Scientist: The target is a KTSC domain-containing protein from Pseudomonadota: MDRYKNLSGQSNVVAYELAQGSISVEFASGTYRTYVYDSNRPGPVMVAELQRLAVAGRGLNSYISSVVKSNFSRKY

The starting nanobody, numbered sequentially along its chain, is: QLQLVESGGGLVQAGGSMRLSCAASRNIRFYNVGWHRQAPGKQRELVAKIFDDGTIYADSVKGRFTISRDNTKNTVYLQMNSLKVEDTAVYYCAAHLAPEPDDYWGQGTQVTVSS

This is the structural model for those sequences.
Amino acid sequence: MDRYKNLSGQSNVVAYELAQGSISVEFASGTYRTYVYDSNRPGPVMVAELQRLAVAGRGLNSYISSVVKSNFSRKY
Amino acid sequence: QLQLVESGGGLVQAGGSMRLSCAASRNIRFYNVGWHRQAPGKQRELVAKIFDDGTIYADSVKGRFTISRDNTKNTVYLQMNSLKVEDTAVYYCAAHLAPEPDDYWGQGTQVTVSS
């Protein structure tokens, strides 16, 4: 996994892994730590935005919180 | 178990200011925290929310309300300026740890703005 830059310094996101049509996101706290977003859930448009925000290091948590919400494919 | 307690509500004249506090029972550093309000006969609406690197505000309060947090006190504030009668509502604090689905809510504090 690649380290999330966490430019705000306050994000719960720790790391991410890009793949074609998907992204896995690792969180610092919570019941589950890793969430997978793919072309099925939430779909390719939101996955592309998740990938863009992950690389940018800012806004990923807020996009997940306010737009994607619980529309992930898998958690573990 | 996260508990939230709102305080600072009360009666204020139109044009006045008031600061609401939301005290958390534990560290809320990673939580997204928001203020919602519900006026009589209306649906609950988002007023302001603070994220890791940004804030959002309802259009009706932009420029008048400011949300902030103090992580050393596990407290989130809503500074309300230039209050209007239409701001009268019960104000609720809510916290959310993304990507988890559940929100935690306080019991609310009444804000009444008189003309």

All structures and binding outcomes here are computed, not measured.

What does D53H, in the nanobody's CDR2, do?

Colleague: It ranks lower than the starting design, which remains the incumbent. Asp53 hydrogen-bonds to the backbone of target Gly59. Histidine may be too bulky there, but the model cannot place this mutant reliably.

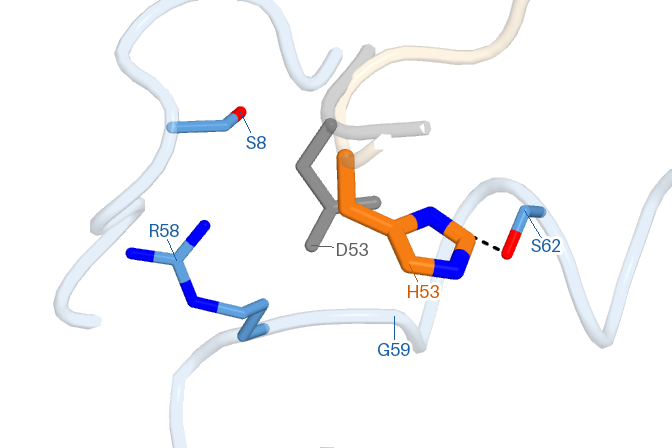
D53H near target Ser8, Arg58, Gly59 and Ser62, with the old side chain gray, the new one orange and target residues blue. Dashes in these pictures mark polar contacts in a single prediction; only those that persist from model to model count as bonds in the text.

Scientist: What about L97D, in CDR3?

Colleague: By the model, that mutant is less likely to bind. Leu97 only grazes target Asn12, Ser29 and Gly30, and aspartate gives no dependable pose, so the contacts leave the drop unexplained.

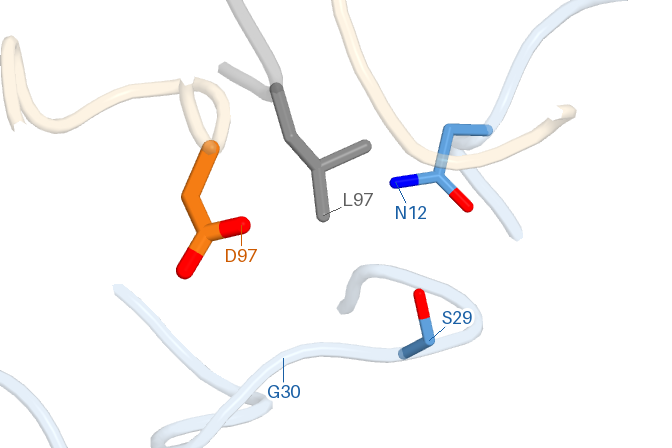
L97D beside target Asn12, Ser29 and Gly30.

Scientist: And A98P, next door?

Colleague: It ranks lower. Ala98 rests against Ser65 on the target's helix. The mutant's placement is uncertain, but proline restricts the backbone and removes its amide hydrogen, either of which could disturb this loop.

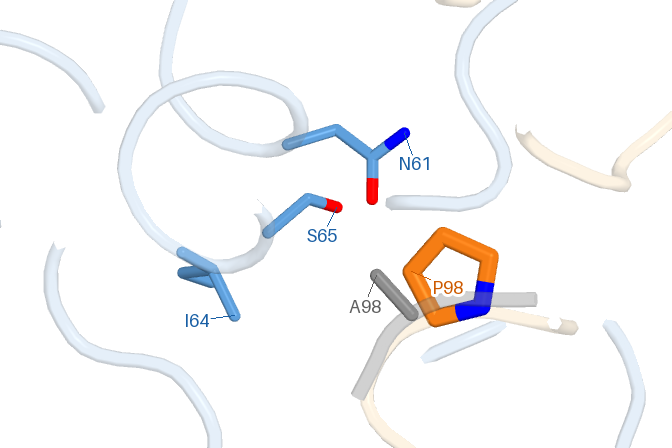
A98P with target Asn61, Ile64 and Ser65.

Scientist: How does D52L fare in CDR2?

Colleague: Binding is less likely, by the model. Asp52 nestles against target Gln10, Ser11 and Asn61, hydrogen-bonding to Ser11 and, through its backbone, to Ser8. Leucine yields no trustworthy pose, and a hydrocarbon side chain probably suits this polar patch poorly.

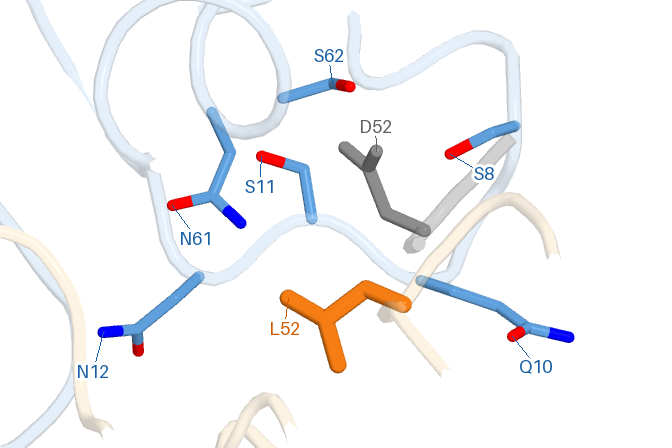
D52L among target Ser8, Gln10, Ser11 and Asn61.

Scientist: What happens with D53K?

Colleague: This ranks lower than the incumbent. No reliable pose shows what replaces the bond to target Gly59. Lysine is long and reverses the charge near target Arg58, and either change might hurt.

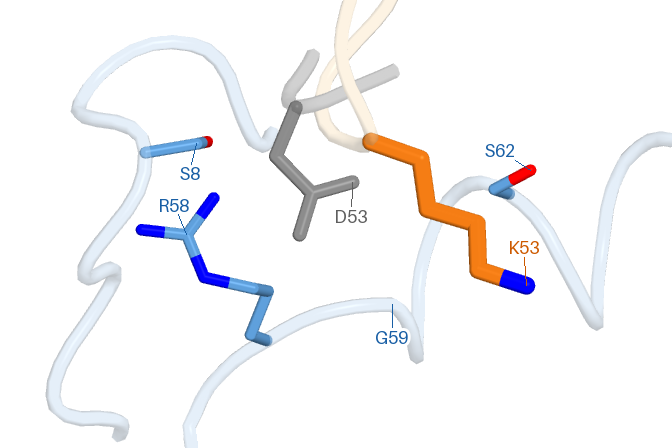
D53K near target Arg58, Gly59 and Ser62.

Scientist: And F30H, in CDR1?

Colleague: It ranks about level, so the incumbent stays. Phe30 lies against target Gln10, Ser11, Asn12 and Ala28. Histidine keeps the Asn12 contact and hydrogen-bonds to the Gln10 backbone, perhaps offsetting the lost packing.

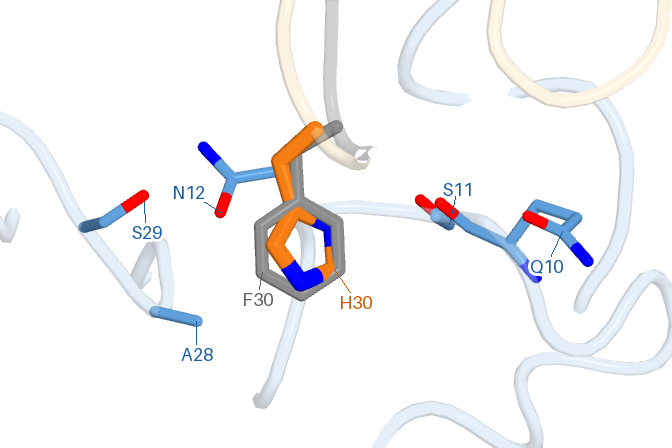
F30H with target Gln10, Ser11, Asn12 and Ala28.

Scientist: What does H96Q do in CDR3?

Colleague: It ranks far higher and becomes the incumbent. Both histidine and glutamine merely brush target Ser65. Elsewhere, binder Pro101 gains contact with target Ser70, while binder Ala98 leaves Ser65. The loop may settle differently, though the local contacts don't explain so large a gain.

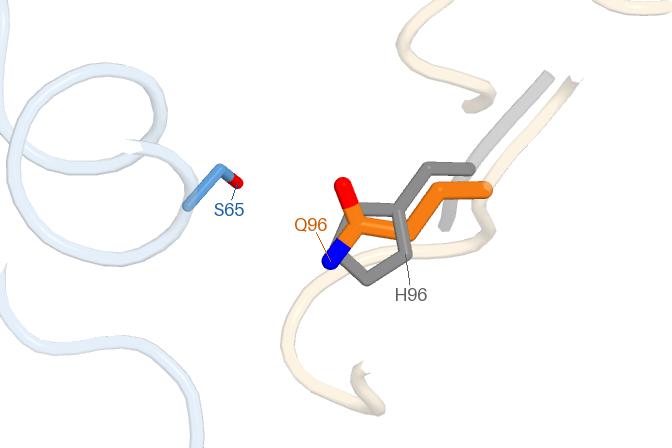
H96Q beside target Ser65.

Scientist: With Gln96 in place, what about D53G?

Colleague: The model makes it far less likely to bind and finds no convincing pose. Glycine removes the side chain that bonds to target Gly59, and may also loosen CDR2.

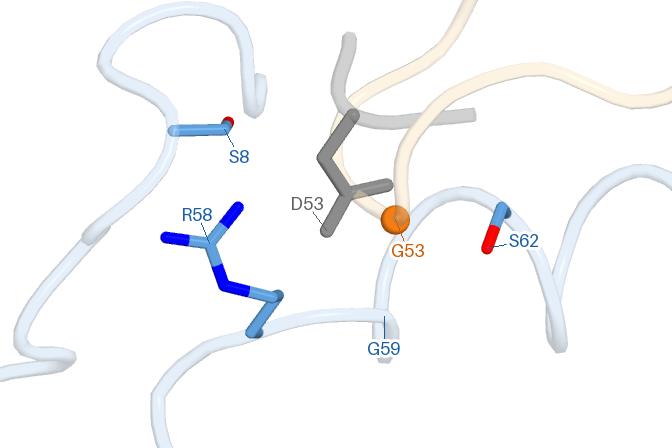
D53G near target Arg58, Gly59 and Ser62.

Scientist: And D103P, toward the end of CDR3?

Colleague: This swap ranks higher and is carried forward. Neither residue touches the target consistently, so the effect is presumably indirect, perhaps through a stiffer loop. Binder Phe30 picks up packing against target Gln10, while binder Asp52 trades its hydrogen bond to target Ser11 for bonding and packing with Ser8.

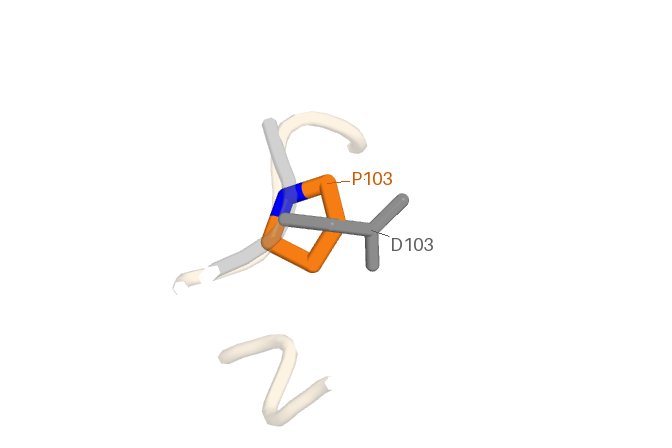
D103P, with no target residue close enough to draw.

Scientist: How does F30M compare?

Colleague: It is more likely to bind, by the model, and becomes the incumbent. Phenylalanine touches target Gln10, Ser11 and Asn12, whereas methionine keeps only Asn12. In CDR3, Gln96 gains a hydrogen bond to target Ser65 and Leu97 settles against Asn12, although Glu100 loses its packing with target Tyr35. A flexible side chain may let the neighboring loop seat better.

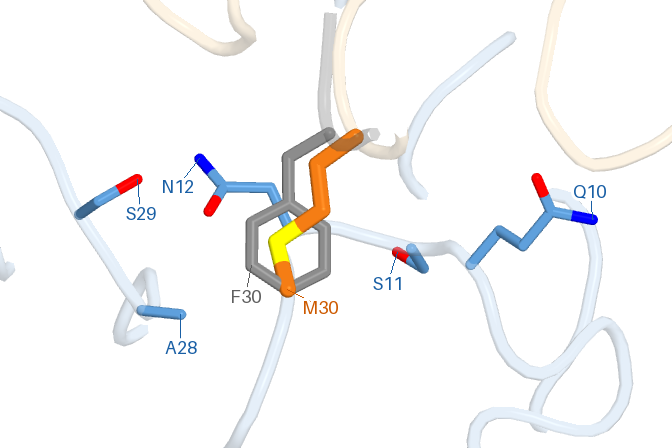
F30M with target Gln10, Ser11 and Asn12.

Scientist: What about F51Q, in CDR2?

Colleague: That ranks far lower. Phe51 covers Ser62 and Ser65 on the target's helix, while glutamine hardly reaches Ser62 and Ser66. Binder Asp52 shifts its bonding from target Ser8 to Ser62, binder Asn32 loses its bond to target Asn61, and binder Arg29 leaves target Gln10. The ring's broad face probably helps hold the interface in register.

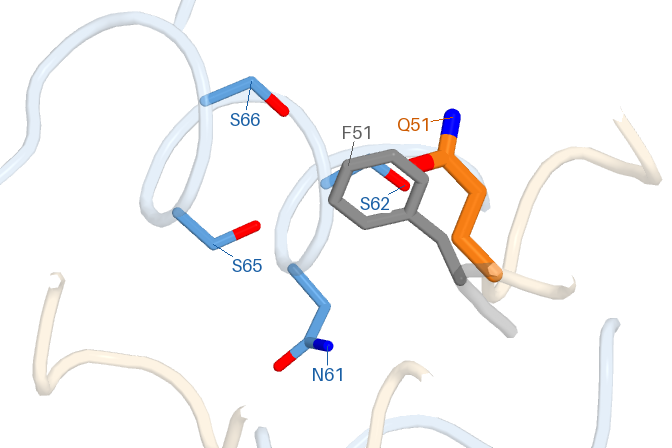
F51Q against target Ser62, Ser65 and Ser66.

Scientist: And L97N?

Colleague: By the model, binding becomes much less likely. Leucine's packing against target Asn12 gives way to a hydrogen bond with Ser29. Binder Asp52 moves from target Ser8 to Ser11, and binder Arg29 loses target Gln10. The new bonds apparently cannot make up for those losses.

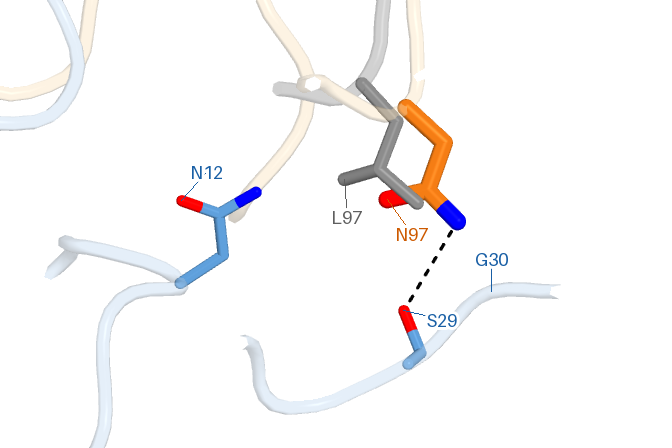
L97N beside target Asn12, Ser29 and Gly30.

Scientist: What does L97K do at the same spot?

Colleague: Its rank is essentially unchanged, so Leu97 stays. Lysine also bonds to target Ser29, but retains the packing with Asn12. Binder Pro101 gains target Lys69, while binder Phe51 loses target Ser65. Lysine's long carbon stem may stand in for leucine as the shorter aspartate and asparagine cannot.

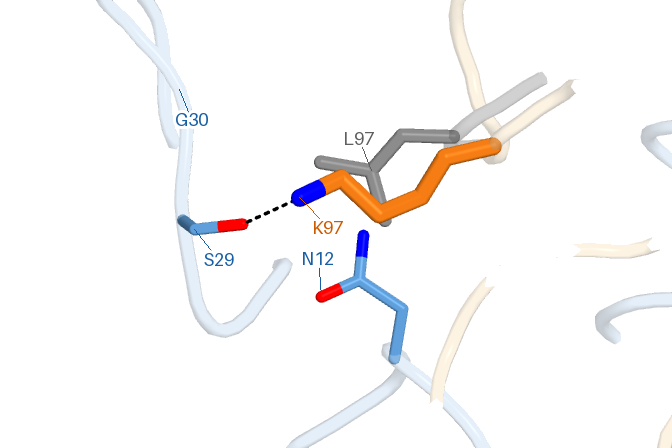
L97K beside target Asn12, Ser29 and Gly30.

Scientist: How about Q96Y?

Colleague: The mutant ranks much lower. Glutamine's hydrogen bond to target Ser65 disappears, and tyrosine finds no lasting contact, though binder Leu97 gains target Ser29. Since histidine also trails glutamine, rings may fit poorly here.

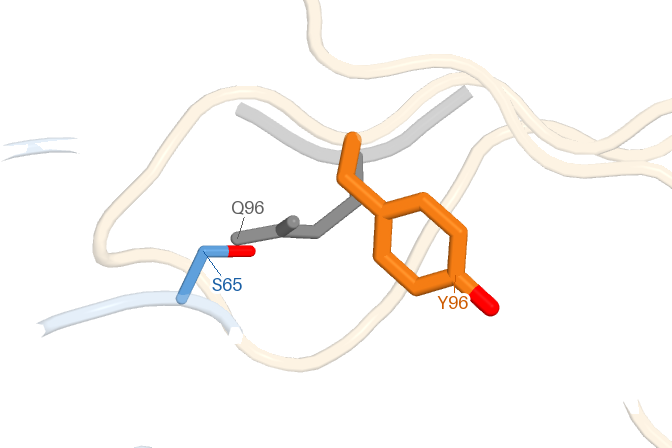
Q96Y beside target Ser65.

Scientist: Back in CDR2, what happens with D52R?

Colleague: It is far less likely to bind, by the model. Asp52 now hydrogen-bonds to target Ser8 and Asn61 and sits snugly against Gln10 and Ser11. The arginine mutant cannot be placed with confidence. Taken with leucine, it suggests that this niche prefers a small hydrogen-bond acceptor.

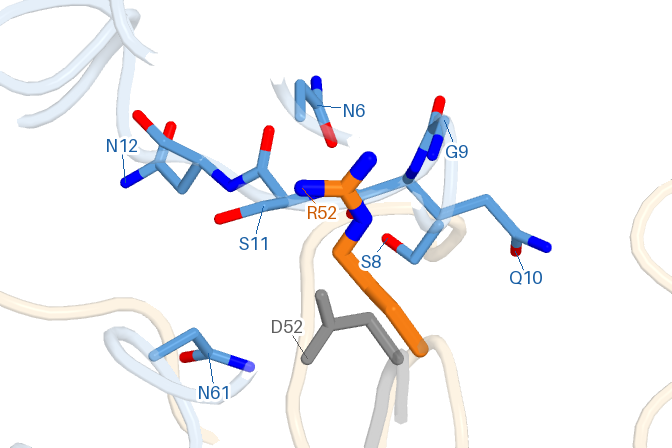
D52R laid onto the earlier design's pose, among target Ser8, Gln10, Ser11 and Asn61.

Scientist: And D53E?

Colleague: It ranks far lower. In the incumbent, Asp53 hydrogen-bonds to target Ser62. Glutamate bonds there through its backbone instead, leans on target Ser8 and Arg58, and forms a salt bridge with Arg58. However, binder Gln96 loses its bond to target Ser65. The extra length may shift the binder, so charge alone seems insufficient.

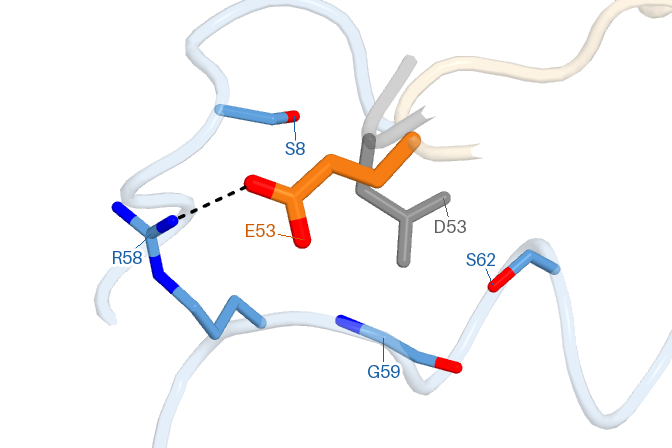
D53E near target Ser8, Arg58 and Ser62.

Scientist: What does A98K do in CDR3?

Colleague: The model rates it much less likely to bind. Ala98 hydrogen-bonds through its backbone to target Asn12. Lysine instead reaches target Phe27 and Tyr35 and bonds to the Thr31 backbone. Binder Lys49, Leu97 and Pro99 gain contacts, but binder Asp52 loses its packing with target Asn61, and binder Gln96 its bond to target Ser65. The long side chain seems to rearrange the interface unfavorably.

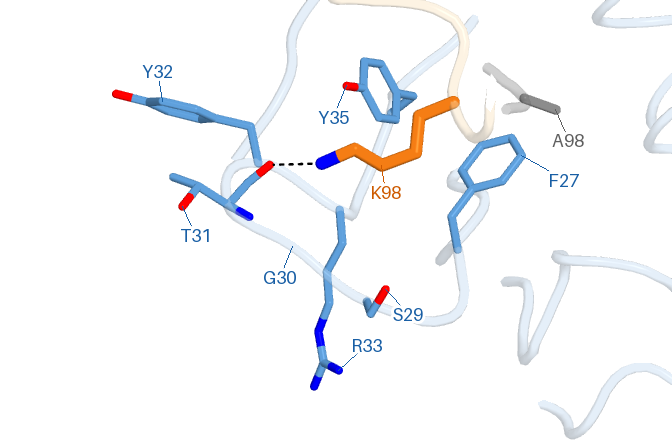
A98K with target Phe27, Thr31 and Tyr35.

Scientist: Which design ranks highest overall?

Colleague: The one carrying H96Q, D103P and F30M. It ranks far higher than the start, and its interface is predicted with confidence.

Its sequence is: QLQLVESGGGLVQAGGSMRLSCAASRNIRMYNVGWHRQAPGKQRELVAKIFDDGTIYADSVKGRFTISRDNTKNTVYLQMNSLKVEDTAVYYCAAQLAPEPDPYWGQGTQVTVSS

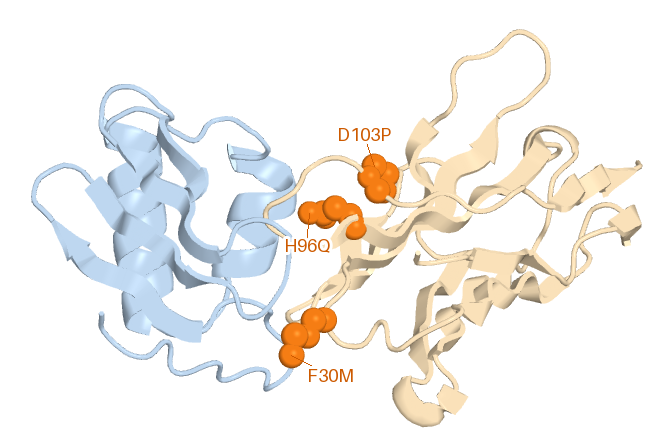
The final complex, with the target pale blue, the binder pale orange and the H96Q, D103P and F30M side chains as orange spheres.

Scientist: So what does this target want from a binder?

Colleague: The predictions favor well-fitted polar side chains against its serine- and asparagine-rich surface. On the binder, that means Asp52 for target Ser8 and Asn61, Asp53 for Ser62, Asn32 for Asn61 and Ser65, and Gln96 for Ser65.

They also favor nonpolar packing around those bonds: binder Phe51 on the helix, Met30 and Leu97 against target Asn12, and binder Pro99 against target Phe27 and Tyr35, although no swap probes Asn32 or Pro99. In CDR3, a small Ala98 and a proline at 103, away from the target, appear to suit the loop.

They disfavor resizing either CDR2 aspartate or changing its charge, giving up the ring at 51, and placing rings at 96, short polar residues at 97, or proline or lysine at 98. A new hydrogen bond or salt bridge can still leave a mutant ranked lower when existing contacts are lost.